# A nanobody against a HicA family toxin

The nanobody covers a surface of the type II toxin-antitoxin system HicA family toxin that runs from a helix near the N terminus onto the neighboring strand, bordered by loops and the C-terminal end. Lysines and acidic residues lie close together here, with a few nonpolar side chains among them.

Target sequence: MKVKKVKSVKDLLEANGWKYSRTKGDHAIYRKEGAPRSIPIPGKDNDEVAIGTLMSILRQAGLKESDFDKI

Starting nanobody: QVQLVETGGGLVQPGGSLRLSCTASGFLSHYYNATWYRQAPGKQRELVAVIRTSDGRTNYTDSVRGRFTISRDNTKNMVYLQMNSLKPEDTAVYYCNVSVSASWGQGTQVTVSS

Predicted starting complex, target first:
Amino acid sequence: MKVKKVKSVKDLLEANGWKYSRTKGDHAIYRKEGAPRSIPIPGKDNDEVAIGTLMSILRQAGLKESDFDKI
Amino acid sequence: QVQLVETGGGLVQPGGSLRLSCTASGFLSHYYNATWYRQAPGKQRELVAVIRTSDGRTNYTDSVRGRFTISRDNTKNMVYLQMNSLKPEDTAVYYCNVSVSASWGQGTQVTVSS
Repeated sequence: MKVKKVKSVKDLLEANGWKYSRTKGDHAIYRKEGAPRSIPIPGKDNDEVAIGTLMSILRQAGLKESDFDKI
Repeated sequence: QVQLVETGGGLVQPGGSLRLSCTASGFLSHYYNATWYRQAPGKQRELVAVIRTSDGRTNYTDSVRGRFTISRDNTKNMVYLQMNSLKPEDTAVYYCNVSVSASWGQGTQVTVSS
């Protein structure tokens, strides 16, 4: 799995209908109408995302690593 | 503080075209992504298109790919949605947004009716 920056993860979510809703602490909270839960993204745009965190975000969003290739 | 104003909606026949415009005031950064969403009566608001302003890359929901084009004019702080080959299924209120805004504009109604 390739290393991704926080900004790239936000871009992926936005390309798939997720919308920034608010900031809670150091987490950006993303929501999508129809999704039962929000997705918190920790860190600043230039931070690298830990692989476990990236896998969790992708699972919550219903996305795969290959979806980065579509944006 | 970001205010979003959508314009350009209207009534068109199937196969017709419309160009929607979005003004985002109160925000001058050029690093935001811009997005069009739509909401049909009784349905949830859904993504239509996104443009990443840093490099201009675009993505579209499958139902509009090849028919709609999102674009941006940085000199005017304008975001556009060119809608071609319109279908009745495209009937909705269209909303723009930007990556740093949690609020919504009033939207612009698009009606495609035979």

All structures and changes in binding are computed, and none has been checked by experiment. Mutations are always in the binder, and numbering runs sequentially along each chain rather than by an antibody scheme.

## CDR2 and CDR3

The first variant, R52H/R57I, replaces two CDR2 arginines. Their contacts are unknown, because the starting design cannot be placed reliably on the target. The variant comes out behind in the prediction. Its placement is also uncertain, so no contact explains the loss.

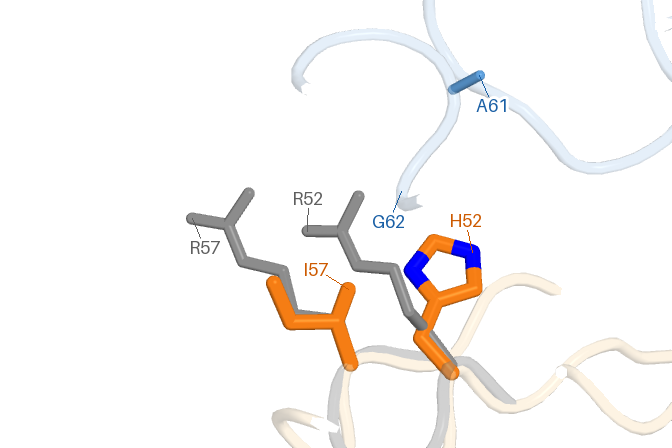
R52H/R57I near target Ala61 and Gly62, with the old binder laid onto the new pose, old side chains gray, new ones orange and target residues blue. Each close-up shows one of several predicted models, with close polar atoms joined by dashes; some don't hold up in repeat predictions, and the text doesn't count them.

V100R puts a long, positive side chain in place of a CDR3 valine with no known partner. Predicted affinity is lower than for the start, and no dependable pose emerges to suggest why.

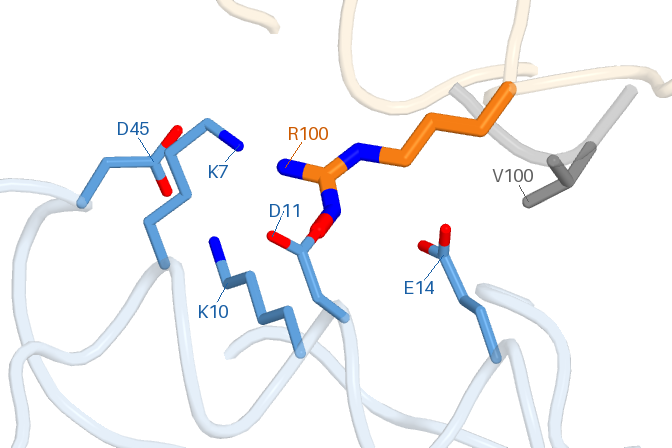
V100R with target Lys7, Lys10, Asp11, Glu14 and Asp45.

R52N exchanges binder Arg52, still without assigned contacts, for a small amide. This variant falls behind the start in the prediction. The binding geometry remains unresolved, as does the cause.

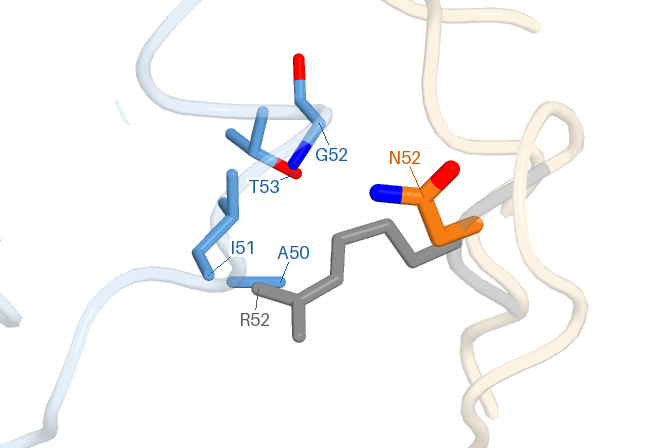
R52N with target Ala50, Ile51, Gly52 and Thr53.

V50I/V100R combines the CDR3 arginine with an extra carbon at CDR2 position 50, replacing valines whose contacts are unknown. The pair comes out ahead in the prediction and becomes the running best. A pose is now defined: binder Ile50 rests against Glu14 and Ala15 of the target helix, while binder Arg100 lies near the like-charged target Lys10. Since V100R alone was unfavorable, Ile50 makes the difference in this background, perhaps by reaching the helix better than valine. Whether it needs Arg100 is untested.

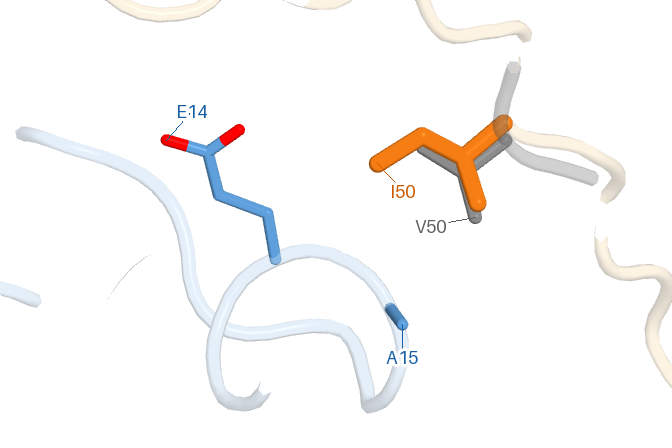
V50I with target Glu14 and Ala15.

## The target helix and C-terminal end

I50K places a charge where binder Ile50 meets target Glu14 and Ala15. Predicted affinity is far lower, and the pose is no longer reliable. Although lysine might seem a partner for the glutamate, this spot probably favors nonpolar contact with the alanine and the glutamate's carbon chain.

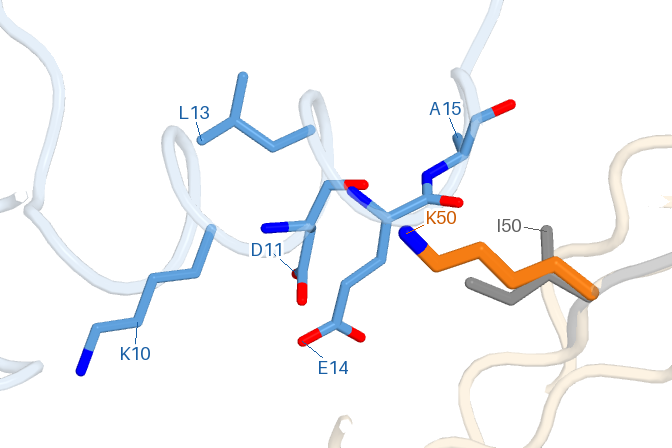
I50K laid onto the earlier pose, near target Asp11, Glu14 and Ala15.

In the running best, binder Asn33 in CDR1 hydrogen-bonds to target Asp11 and Glu14, while binder Arg57 lies against target Ile71 and hydrogen-bonds to its backbone. N33G/R57F changes both and comes out far behind in the prediction. The complex cannot be modelled with confidence. Neither new residue offers side-chain hydrogen bonds, but their effects cannot be separated.

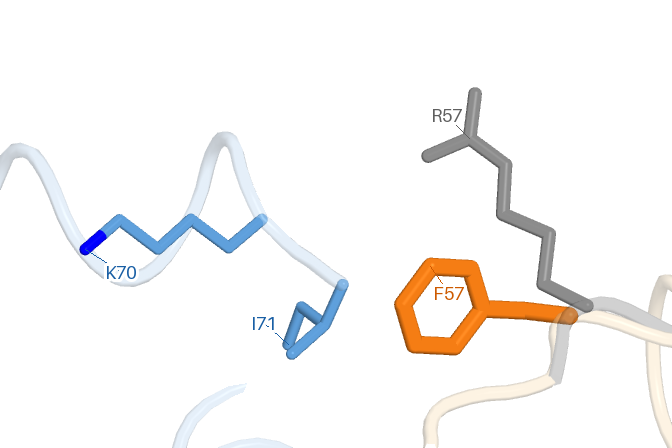
R57F laid onto the earlier pose, with target Lys70 and Ile71.

N33Q lengthens the amide that bonds to target Asp11 and Glu14 by one methylene. Predicted affinity is lower. New contacts cannot be assigned, though a longer polar group may fit poorly against the helix.

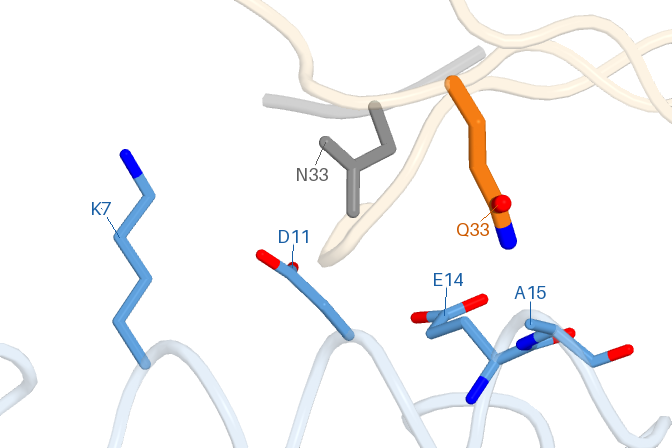
N33Q with target Lys7, Asp11, Glu14 and Ala15.

R57E reverses the charge of the residue that bonds to the backbone of target Ile71. The prediction puts it far behind, without a settled pose. Glutamate cannot donate a hydrogen bond as arginine does, which plausibly costs the hold on the target's C-terminal end.

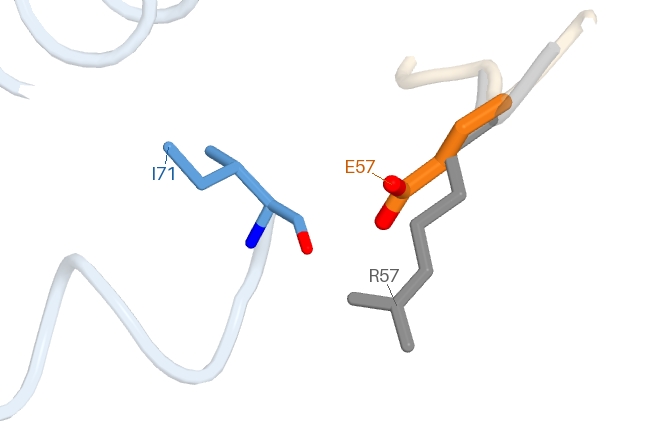
R57E laid onto the earlier pose, with target Ile71.

I50D brings a short acid to the position touching target Glu14 and Ala15. Predicted affinity is much lower, and the binder's placement becomes uncertain. Repulsion from Glu14 may contribute, but with both charges faring badly here, lost nonpolar packing is the simpler inference.

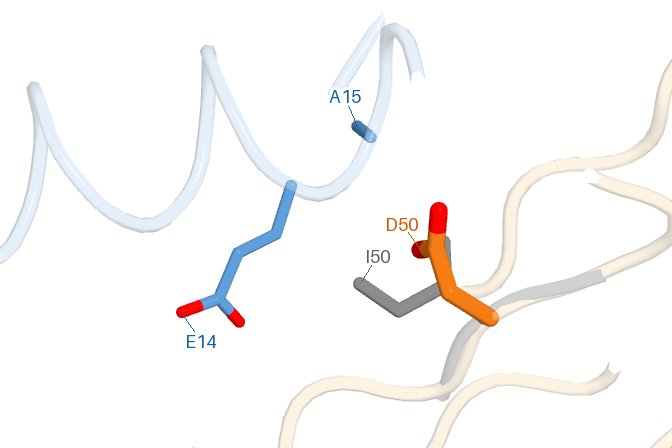
I50D laid onto the earlier pose, with target Glu14 and Ala15.

N33L swaps the amide bonded to target Asp11 and Glu14 for a hydrocarbon of similar shape. It comes out ahead in the prediction and is carried forward. Binder Leu33 leans on target Glu14, and the pose shifts, bringing binder Tyr32 against target Asp11. Binder Arg45 loses its backbone hydrogen bond to target Glu33, and binder Leu47 leaves target Ala15 and Gly17. Like charges also approach each other: binder Glu46 nears target Glu33, and binder Arg100 nears target Lys7. Nonpolar contact with the helix may be worth more than hydrogen bonds that compete with water, although the shift makes the cause hard to isolate.

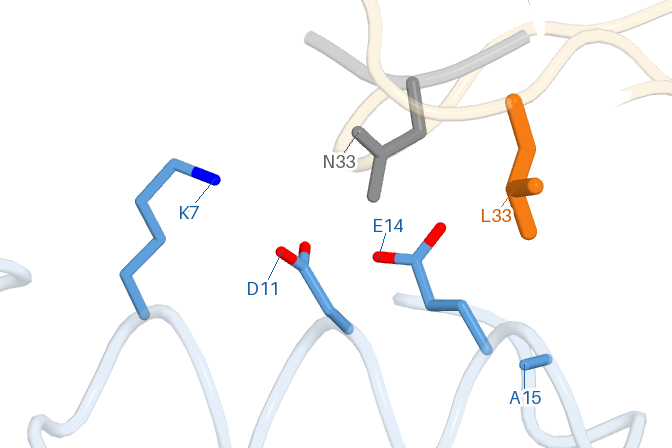
N33L with target Lys7, Asp11, Glu14 and Ala15.

R52I replaces an arginine that only grazes target Ile71 with a compact, branched side chain. Predicted affinity is far higher, making this the running best. Binder Ile52 has no lasting target contact, but binder Leu33 now also reaches target Ala15. These contacts hardly explain so large a gain, and isoleucine may instead help the loops settle. Simply removing arginine may not suffice, since asparagine and histidine (the latter alongside R57I) did not help the starting design.

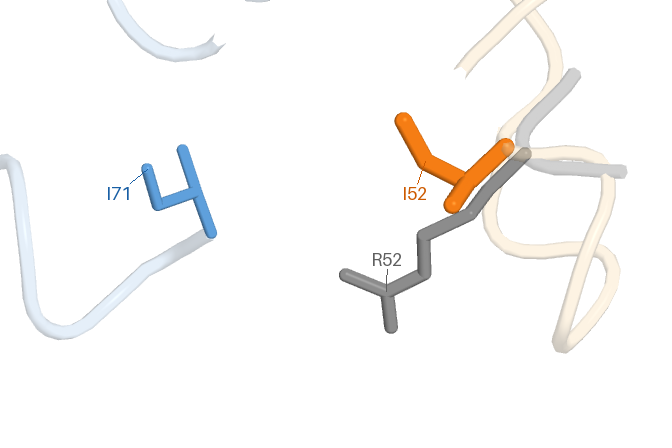
R52I with target Ile71.

## CDR1 and CDR3 along the helix and strand

N97Q/A102H enlarges two CDR3 residues on the target strand, where Asn97 contacts target Lys19 and Ala102 contacts target Tyr20. The variant comes out far behind in the prediction and has no trustworthy pose. Crowding along the strand is plausible, from either mutation or both.

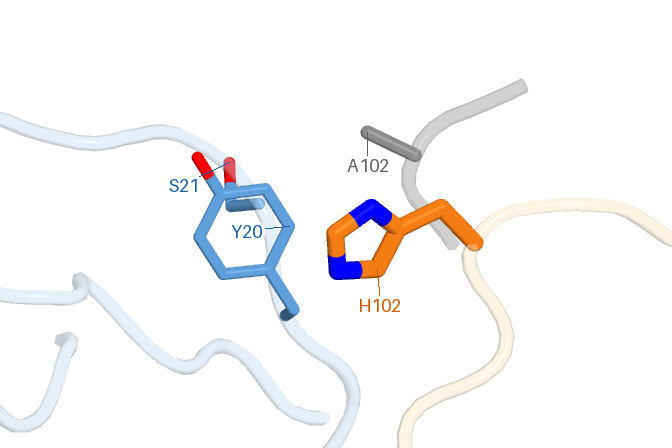
A102H with target Tyr20 and Ser21.

Y32F removes the hydroxyl from the CDR1 tyrosine resting on target Asp11. Predicted affinity is far lower. Binder Phe32 still touches the same aspartate, so the hydroxyl appears to matter in a way the contacts do not reveal.

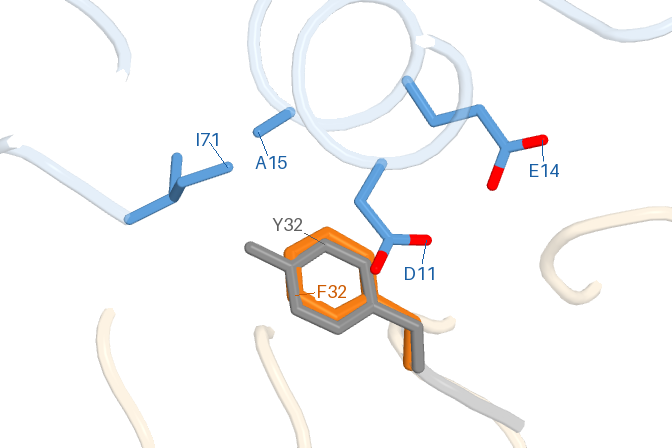
Y32F with target Asp11, Glu14, Ala15 and Ile71.

R57Y/R100E replaces two binder arginines. In the running best, Arg57 now bonds to the backbone of target Lys70. Arg100 forms a salt bridge with target Asp45 and a backbone hydrogen bond to target Glu14, and lies against target Lys10 with Lys7 nearby. The prediction places the variant far behind, with its contacts unresolved. Glutamate might suit the lysines but would forfeit the salt bridge, and the change at position 57 could equally be responsible.

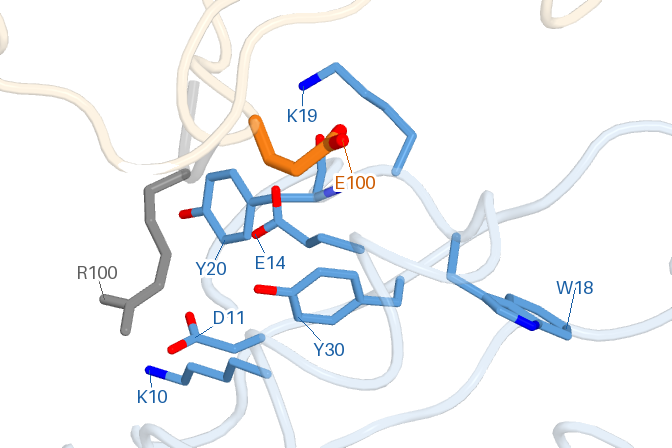
R100E laid onto the earlier pose, near target Lys10, Glu14 and Tyr20.

Y32N trades the ring on target Asp11 for a small amide. Predicted affinity is much lower. Binder Asn32 nevertheless keeps that contact and hydrogen-bonds to target Lys7 and Asp11. Elsewhere, binder Leu33 reaches target Asp11, binder Ile52 meets target Ile71, binder Arg45 regains its backbone bond to target Glu33, and binder Arg100 is no longer near target Lys7. These seemingly favorable changes leave the loss unexplained, though they suggest that added polar contacts cannot replace tyrosine.

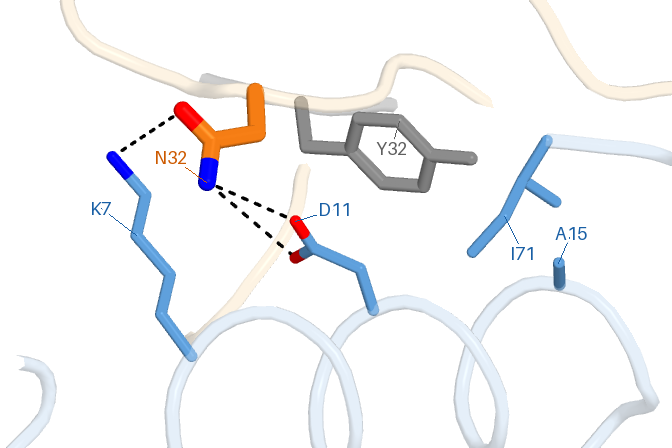
Y32N with target Lys7, Asp11, Ala15 and Ile71.

Y32P/N97V alters the residues touching target Asp11 and Lys19, respectively. It comes out far behind in the prediction. Both replacements keep their partners, and binder Leu33 adds contact with target Asp11. Binder Tyr37 and Gln44 gain hydrogen bonds to the target backbone at Gly17 and Gly34, and binder Arg100 no longer neighbors target Lys7. However, Tyr37 leaves target Lys19, and binder Arg57 loses its bond to target Lys70. Losing Tyr32 would fit the other results at that position, but Val97 may share the blame.

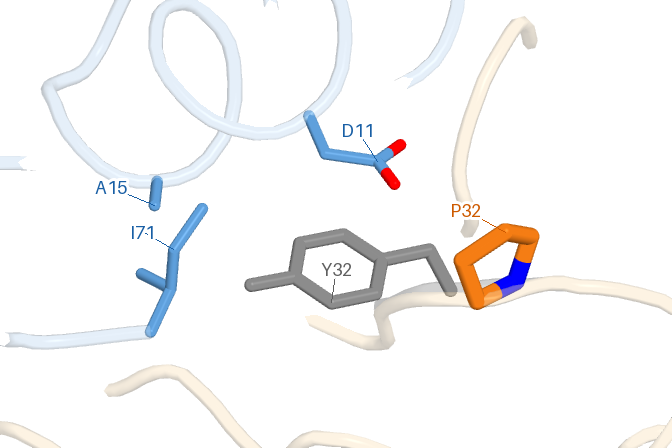
Y32P with target Asp11, Ala15 and Ile71.

V98L enlarges a CDR3 valine that only brushes target Lys19. Predicted affinity is far lower, and no clear pose remains. The valine may support the loop's shape more than it engages the target.

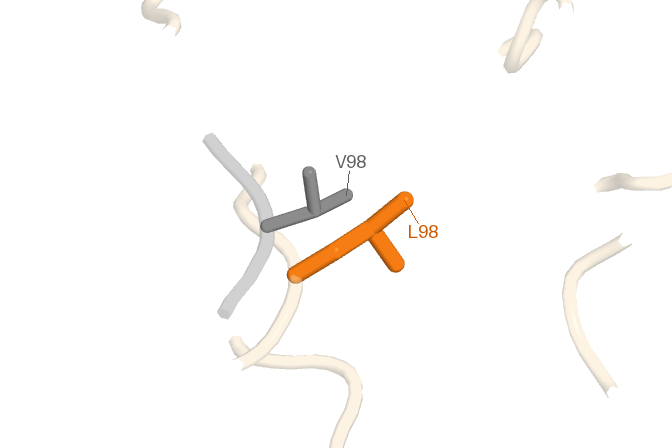
V98L, with no target residue close enough to be drawn.

Y32H/R57Y changes both the ring on target Asp11 and the arginine bonded to the backbone of target Lys70. This pair lands far behind in the prediction and cannot be placed reliably. Other substitutions at each position were also unfavorable, so either mutation could account for it.

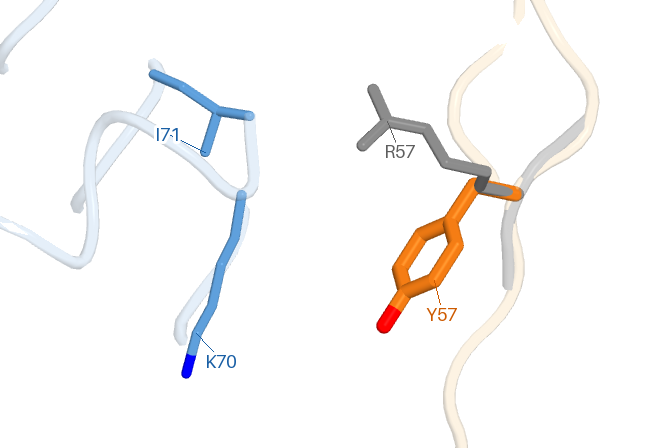
R57Y laid onto the earlier pose, with target Lys70 and Ile71.

V98D puts an acid where the valine makes glancing contact with target Lys19. Predicted affinity is much lower, and there is no dependable pose in which to look for a salt bridge. Together with V98L, this suggests that CDR3 relies on a small, β-branched residue here.

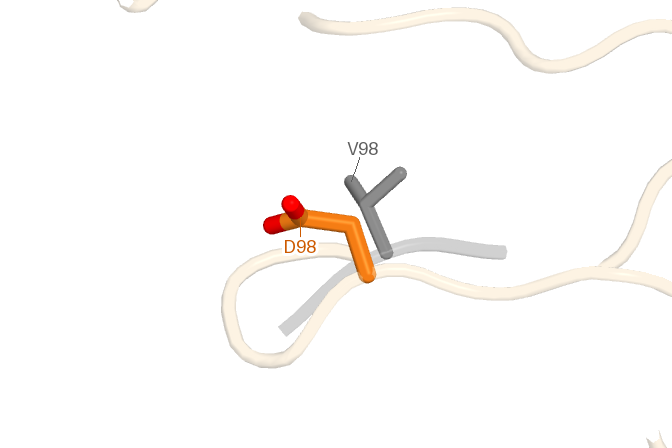
V98D, with no target residue within drawing range.

## The whole interface

The best design overall is N33L/V50I/R52I/V100R. Its predicted affinity is far higher than that of the start, and its interface is modelled with moderate confidence.

Final nanobody: QVQLVETGGGLVQPGGSLRLSCTASGFLSHYYLATWYRQAPGKQRELVAIIITSDGRTNYTDSVRGRFTISRDNTKNMVYLQMNSLKPEDTAVYYCNVSRSASWGQGTQVTVSS

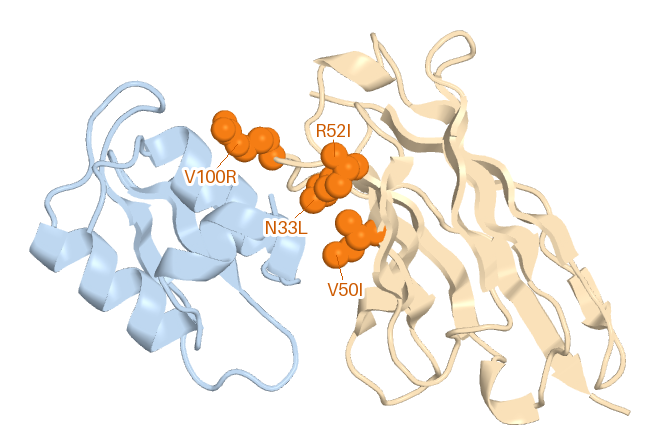
The final complex, with the target pale blue, the binder pale orange and side chains that differ from the start as orange spheres.

The predictions favor aliphatic side chains against the target helix, with binder Leu33 on target Glu14 and Ala15 and binder Ile50 on Ala15. Beside them, they favor a tyrosine at binder position 32, hydroxyl included, over target Asp11. Isoleucine is preferred to arginine at binder position 52, apparently for an indirect reason. Binder Arg57 bonds to the target's C-terminal backbone and binder Arg100 pairs with target Asp45, although a benefit from Arg100 itself is not established.

Along the strand, the favored design surrounds target Lys19 with binder Tyr37, Asn97 and Trp104 and a backbone hydrogen bond from Ser101, while binder Ala102 meets target Tyr20. The predictions argue against a charge at binder position 50, an acid at 57, glutamine at 33, replacing Tyr32 or Val98, and enlarging 97 and 102 together. Despite this target's many charges, they reward well-fitted nonpolar contact more than added charges or extra hydrogen bonds.